# Side-chain changes in a minibinder against Skp

The starting design was a 64-residue minibinder with an N-terminal loop and two helices, and it had no convincing modelled position on its target, the bacterial chaperone Skp. Nothing was measured in a lab: both the structures and the outcomes were computed.

Target sequence: MKNFFKFTLLILIFFNLTNNQAYCCTKIVVVNIAKIFDIIPQKEKITKKLEKELYSDFLVVKKMKKLFLSKIKRLENKNLSKKSRENLEKEIKYEKKILMKKIKFYTKKNHQKQENARNKILIFIHKLINIIAEKDNYNIVLDISSIAYIKNIKDITNDVINLAIQQNNILFIL

Starting binder: MDEEERRGGDFSEFFFILDLELLEFLLEILVEIAAKGGDDDDAEDVEELLEPYEEVLRRVRRRR

Here is the predicted structure of the unmutated complex.
């Protein structure tokens, strides 16, 4: 009876000691994802690539606009026969619909490419955050945009930016 | 998600300027339609094309 109670008490003491150690040191840090996005060199590289692609497409639309407007200007020619005027008006109506559809397609393409590139950059930033969190044993990394009040919490924004600069020779996004 | 303004972080001023050029282009077509006795259905088609540019219009208004 005495040995059983002593053994049970020792188990209870041991259990309490181990549990207390597990709960004392949660590491919570904050990060400014929007700032990282705006500063890292990988954003600039992707932006310049997109500018070239979208500008090339825009030049096509600009040429179509020029040709369309020149065709409209031909209606101002008072020397046009009734038949020629009717044919030109039909051509203009048809070409207007095609031009509007191409502008819609180009706009959708531009916005989709921008969104895809934004998502690639955000995925890259999350990978950098994971690397730092694993290295420094952070349990939770909070985006500052989701926080109403903060005091005395470590901010790893600059650590993430510095890691992005160090990784700049690696084209994971491209 | 069409609530892109909640994500934070602007991607590029170039793309805003490009959207302004496209918007100006659509408006020029609309003016030419009105000046030449355009089709009412075509005006409605242009209005549908302008819908994706609501953020560009909001940003232009803010810069005034």

Each candidate was built on the best design so far, called the template. Target residues are labelled Skp below, and all others belong to the binder.

## L22->A/D42->E/D45->E

This candidate was predicted to associate with Skp less readily than the starting design. It shortened a leucine in helix 1 and lengthened two acidic side chains in helix 2. Neither design settled into a reliable pose, so no contacts could explain the difference. The template stayed as it was.

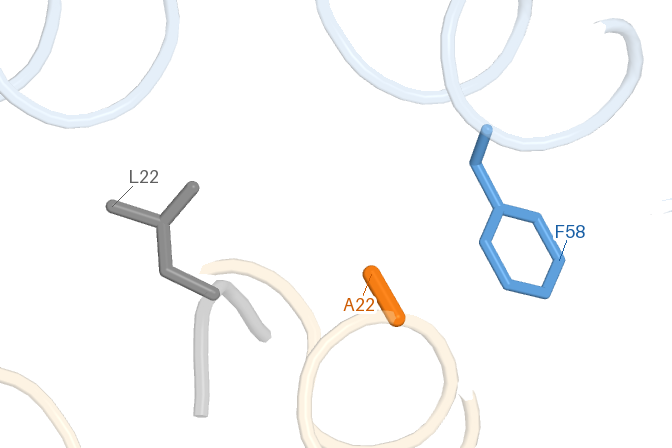
L22->A near Skp F58, with the old binder laid onto the new pose, the old side chain in gray, the new one in orange and target residues in blue. Each close-up shows one of several predicted models, with close polar atoms joined by dashes; the description keeps to bonds found in a majority of the models.

## L22->I

With isoleucine at 22, the interface was predicted to bind far better. The binder now had a defined pose, with I22 in helix 1 resting against Skp F58 and Y106. Isoleucine is the same size as leucine but branches closer to the backbone, a shape that may have suited this aromatic patch. This became the template.

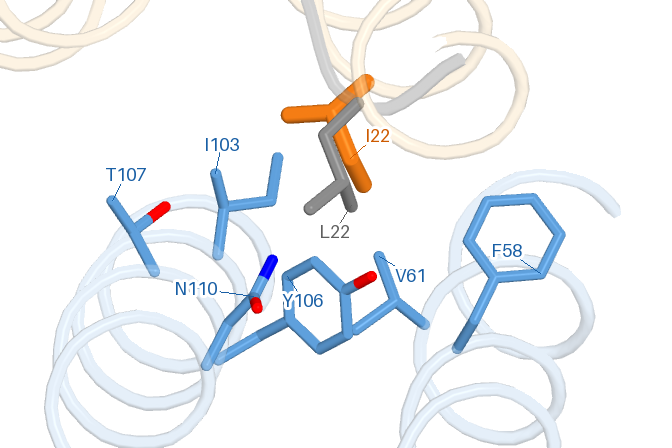
L22->I with Skp F58, Y106 and N110 among the surrounding residues.

## L26->F/I33->S/E48->F

With these three in place, the binder plausibly bound much worse, according to the prediction. In helix 1, L26 had lain against Skp I103 and I33 had grazed Skp K96, while E48 in helix 2 had just reached Skp K104. The candidate had no dependable pose. Crowding by either phenylalanine or the loss of nonpolar surface at 33 could have been responsible, and none of the changes was kept.

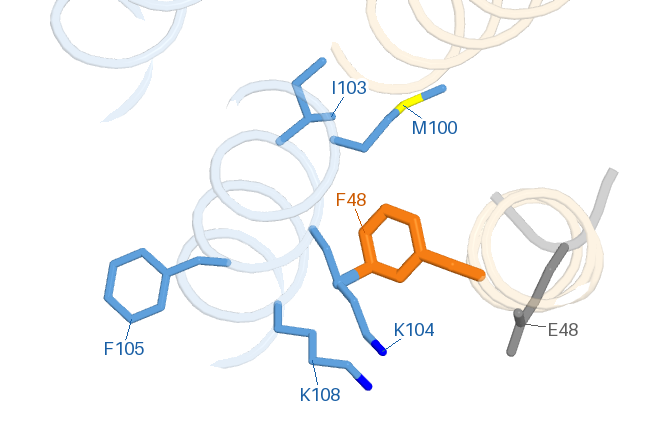
E48->F near Skp M100, I103 and K104.

## F11->L/E32->A

This pair seemed to help predicted binding. In the loop, F11 had touched Skp F37, L50, Q114 and A117, whereas L11 sat against Skp F37, Q114 and R118. Position 32 in helix 1 met Skp I72 both before and after.

Elsewhere, F15 reached Skp T47 and R6 moved against Skp R118 despite their like charges, while D42 lost its salt bridge to Skp K97. A smaller residue at 11 may have let the loop settle, or alanine may have been a better neighbour for nonpolar Skp I72. The two changes were never separated, and both were carried forward.

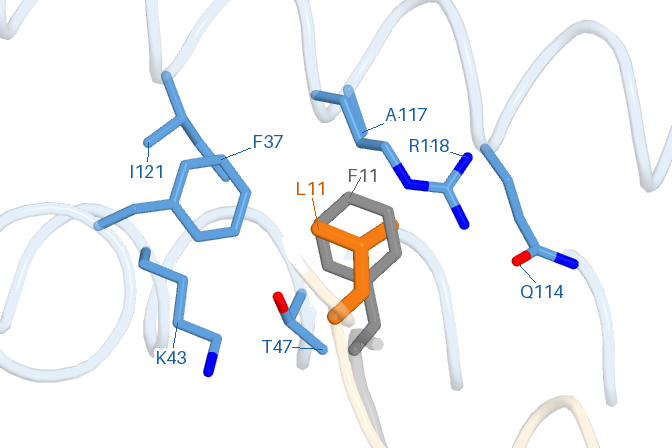
F11->L beside Skp F37, Q114, A117 and R118.

## F14->P

The proline candidate was predicted to associate far less readily than the template. F14, early in helix 1, had leaned on Skp E51 and Y55, and without it no reliable pose emerged. Proline removes both the aromatic ring and a backbone NH, so it probably cost packing and may have distorted the helix too. F14 stayed.

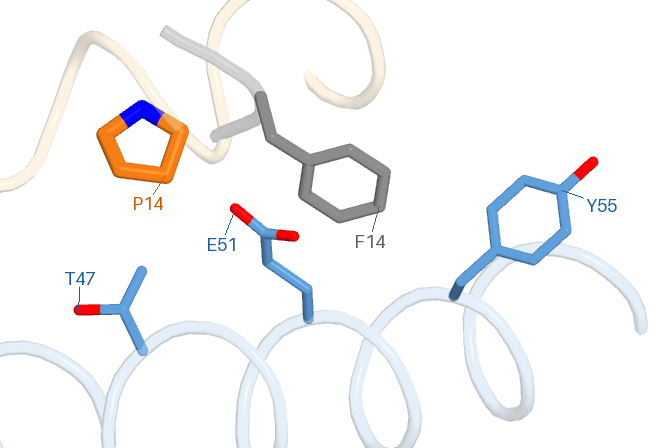
F14->P near Skp T47, E51 and Y55, with the candidate laid onto the earlier design's pose.

## L11->V/I29->Y

Here the modelled interface bound much worse. V11 kept Skp R118 but no longer reached Skp F37 or Q114. In helix 1, I29 had nestled among Skp K65, F68, L99 and M100, while Y29 met Skp F68, K96 and M100. The pose shifted, and F15 left Skp T47. Valine may have been too short or tyrosine too bulky, and both were dropped.

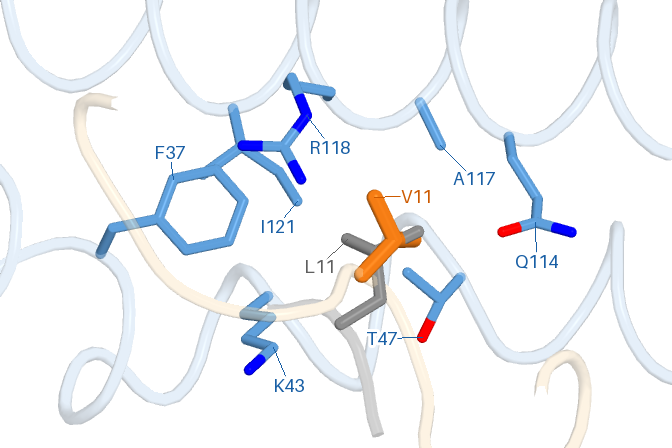
L11->V with Skp F37, Q114 and R118 nearby.

## Y53->V

With valine at 53, the binder was expected to bind Skp far worse. Y53 in helix 2 had both packed against and hydrogen-bonded to Skp T107, whereas valine made no lasting contact. I29 also lost Skp F68 and M100, although a few contacts formed elsewhere. Valine apparently lacked the reach to support this part of the interface, and the template was unchanged.

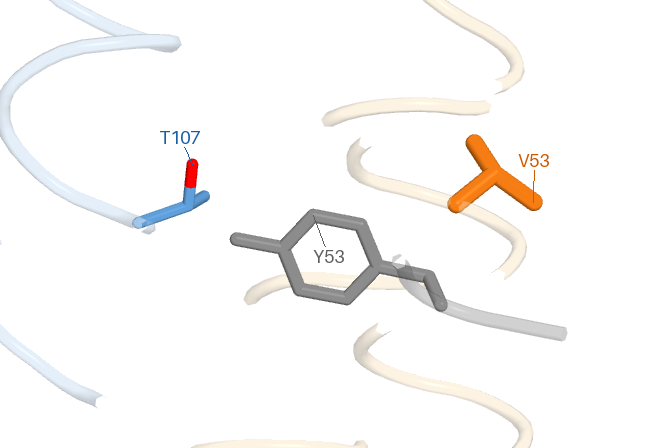
Y53->V beside Skp T107.

## L18->N

This change seemed to hurt predicted binding badly. L18 in helix 1 had sat against Skp L54 and F58, and the candidate could not be placed with confidence. Asparagine is close to leucine in size, but its amide needs hydrogen-bond partners that those nonpolar side chains cannot supply, which was the likely problem. Leucine was retained.

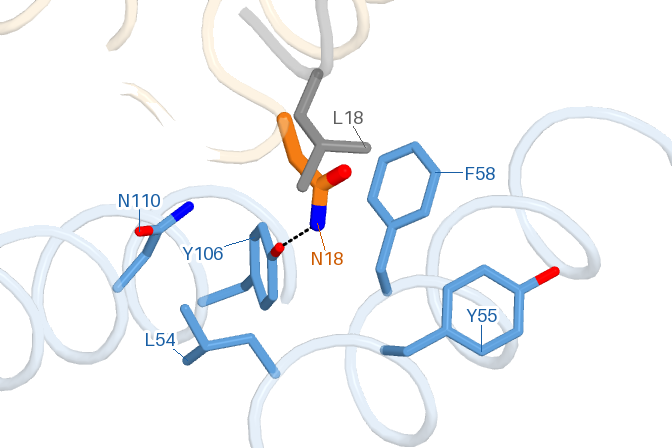
L18->N among Skp L54, Y55 and F58.

## Y53->L

The leucine candidate was predicted to associate less readily than the template, though the drop was smaller than with valine. L53 still packed against Skp T107 but could not hydrogen-bond to it. Together, the two substitutions suggested that reach recovered part of tyrosine's contribution and that its hydroxyl or ring supplied the rest. Y53 stayed.

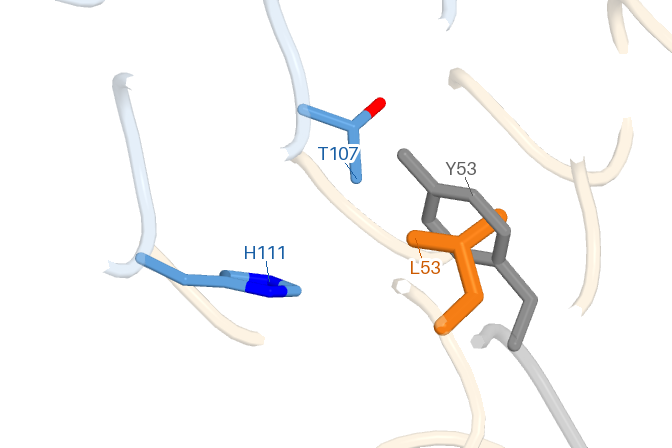
Y53->L near Skp T107 and H111.

## I33->L

With leucine at 33, the computed interface bound better. I33, late in helix 1, had only brushed Skp K96, while L33 packed against both Skp K96 and F68. K36 also reached Skp L75, although I29 gave up Skp F68 and D42 left Skp K96. Leucine carries its branch farther from the backbone, which probably helped it meet the aromatic ring. This became the template.

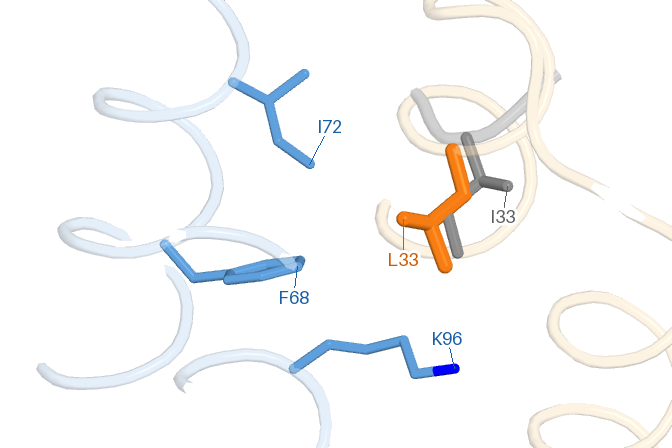
I33->L with Skp F68, I72 and K96.

## E48->I/P52->Q

With these helix 2 changes, the binder plausibly bound worse in the model. Position 48 traded a salt bridge to Skp K104 for packing on Skp M100, and position 52 went from packing against Skp T107 to hydrogen-bonding with it. Nearby L49 lost Skp M100, I103 and K104. The missing charge pair and the disturbed packing may have outweighed the new contacts, and the candidate was set aside.

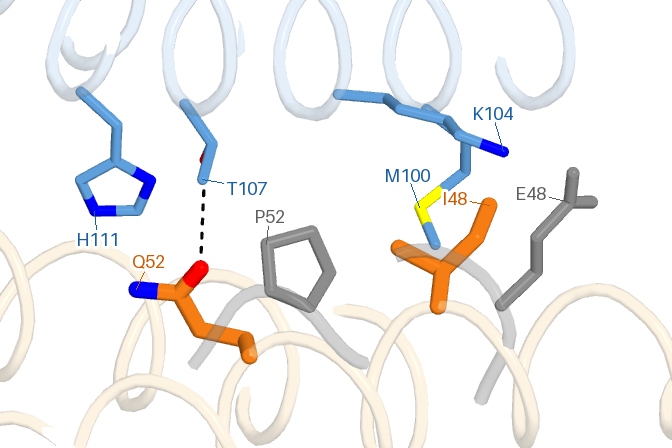
E48->I/P52->Q near Skp M100, K104 and T107.

## L11->M/K36->L/L57->E

This trio seemed to hurt predicted binding severely. Like valine earlier, M11 kept Skp R118 but lost Skp F37 and Q114. At the end of helix 1, L36 held Skp I72 but not L75, and position 57 in helix 2 made no stable target contact either way. G9 also lost its backbone hydrogen bond to Skp R118, and L33 left Skp F68.

Methionine is not short, so shape may have mattered more than length at 11, though that change was never tested alone. None of these was kept.

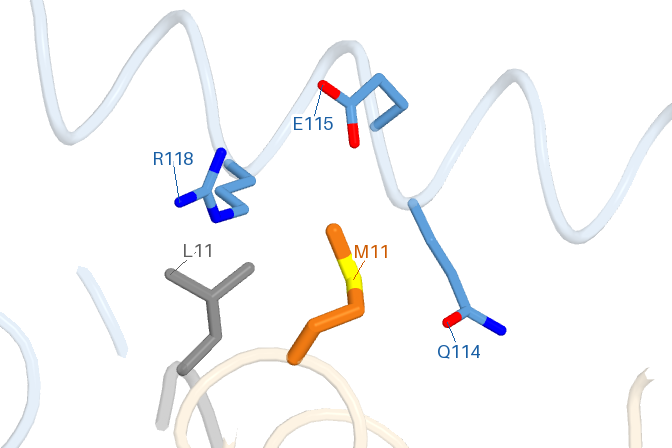
L11->M near Skp Q114, E115 and R118, with the old binder laid onto the new pose.

## F25->A/L30->I/P52->Q

This candidate was predicted to associate more readily than the template. In helix 1, F25 had spread across Skp F58, V61, K62 and K65, while A25 touched only Skp F58. Position 30 stayed off the target, and position 52 in helix 2 moved from Skp T107 to K104.

D19 gained hydrogen bonds to Skp N110 and Q114, and I22 reached Skp N110, although I29, A32 and L49 each lost some packing. Removing the large ring may have let helix 1 seat differently, and replacing proline may have relaxed helix 2. No single change could be credited, especially as P52->Q had also appeared in a losing candidate. All three entered the template.

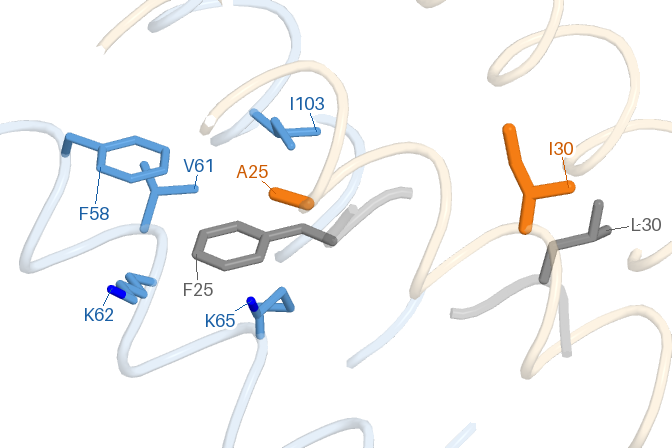
F25->A/L30->I with Skp F58, V61, K62, K65 and I103.

## G9->Y/F15->V

For this pair, the interface was predicted to bind far worse. Y9 in the loop kept the backbone hydrogen bond to Skp R118 and added packing against Skp I33, A34, F37 and L122. V15 in helix 1 retained Skp L50, E51, L54 and Q114 but lost T47.

The pose shifted, separating D19 from Skp N110, I22 from Skp Y106 and D41 from Skp K93. The tyrosine's new contacts, or the smaller side chain at 15, may have pulled the binder out of register. The template was kept.

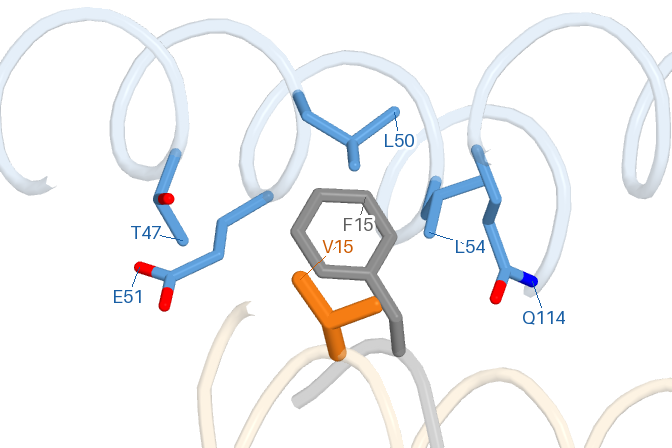
F15->V among Skp T47, L50, E51, L54 and Q114.

## F15->W/L33->N/D41->I

With these changes, the binder was expected to bind much worse, and no trustworthy pose remained. F15 had filled the site around Skp L50 and L54, L33 had packed against Skp F68 and K96, and D41 in helix 2 had formed a salt bridge with Skp K93. An oversized ring, a polar group on a nonpolar patch or a lost charge could each have contributed. All were discarded.

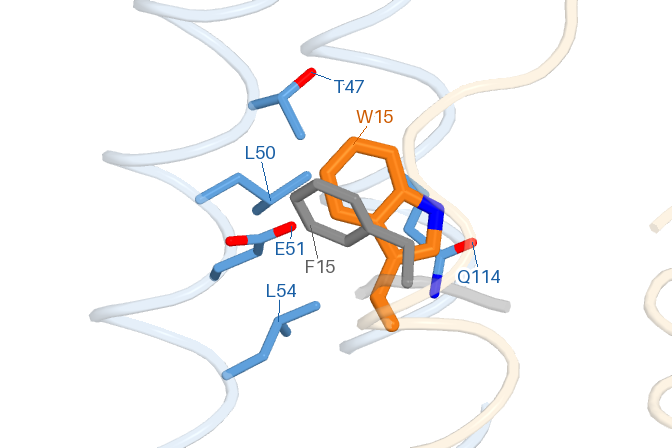
F15->W with Skp T47, L50, E51, L54 and Q114.

## F15->V/E55->I/V56->I

This combination seemed to do great harm to predicted binding, and again the pose was unresolved. In the template's helix 2, E55 had made no persistent target contact and V56 had only skimmed Skp T107. That made the loss of the well-packed F15 the natural suspect, though it was not isolated. Nothing was carried forward.

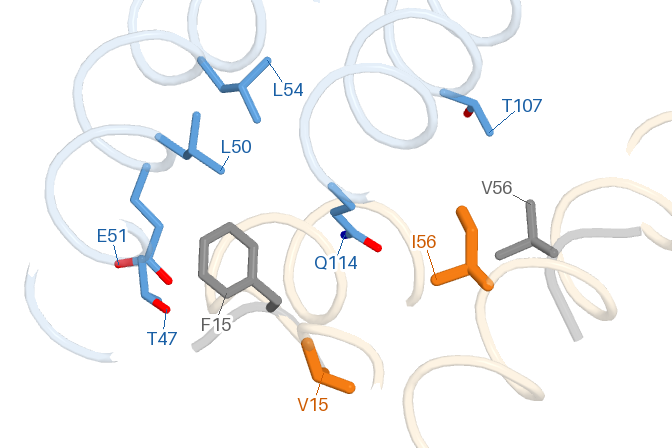
F15->V/V56->I near Skp L50, L54, T107 and Q114.

## E55->I

This candidate was predicted to associate less readily than the template. Where E55 had no regular partner, I55 made glancing contact with Skp T107 and H111. Meanwhile D19 lost its hydrogen bond to Skp Q114, I22 left Skp N110, D41 switched from Skp K93 to K96, and R6 approached the like-charged Skp R118.

The cost appeared to be indirect. It was also smaller than in the previous candidate, suggesting that the changes at 15 or 56 had added to that loss. E55 stayed.

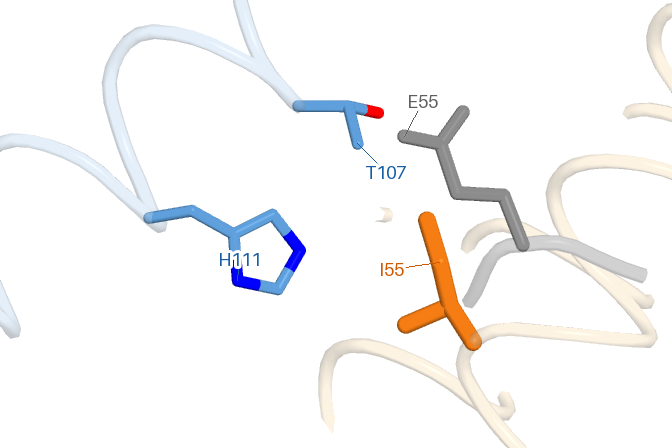
E55->I near Skp T107 and H111, with the old binder laid onto the new pose.

## The resulting design and what Skp favors

The best design overall carried F11->L/L22->I/F25->A/L30->I/E32->A/I33->L/P52->Q. It had a confidently modelled interface and was predicted to bind far better than the start.

Final binder: MDEEERRGGDLSEFFFILDLEILEALLEIIVALAAKGGDDDDAEDVEELLEQYEEVLRRVRRRR

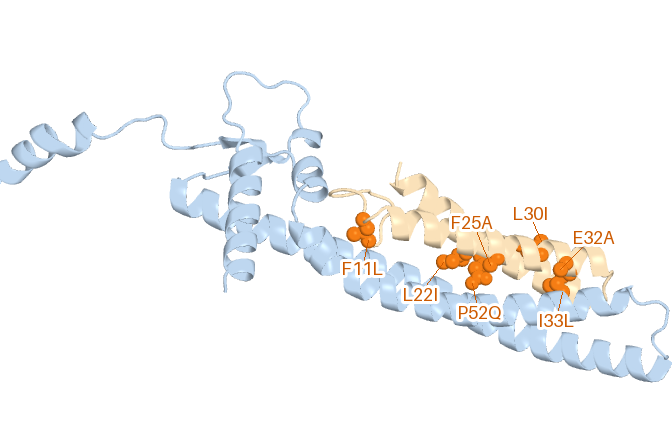
The whole final complex, with Skp in pale blue, the binder in pale orange and the side chains that differ from the start as orange spheres.

The predictions favored a nonpolar stripe running from the loop along helix 1. It comprised L11 against Skp F37, aromatic F14 and F15 around Skp L50 to Y55, L18 and I22 on Skp F58, and L26, I29 and L33 toward Skp I103, L99 and F68. Shape mattered at equal size, with isoleucine preferred at 22 and leucine at 33. Alanine was enough at 25, alongside its companion changes.

Around that stripe, the models favored acidic side chains facing Skp's lysines: E21 and E28 toward Skp K62 and K65, and D41, D42, D45 and E48 toward Skp K93, K96, K97 and K104. Hydrogen bonds from D19 to Skp N110 and Q114, and from the G9 backbone to Skp R118, added polar anchors. Tyrosine was the best residue tried at 53, although it had no steady target contact in the final model.

The predictions argued against proline at 14, a polar residue at 18 and isoleucine at 55. With less certainty, because these changes came in groups, they also disfavored resizing F15, replacing L11 with valine or methionine, putting polar groups at 33, adding aromatic bulk at 9, 26 or 29, and trading the acids at 41 or 48 for nonpolar side chains.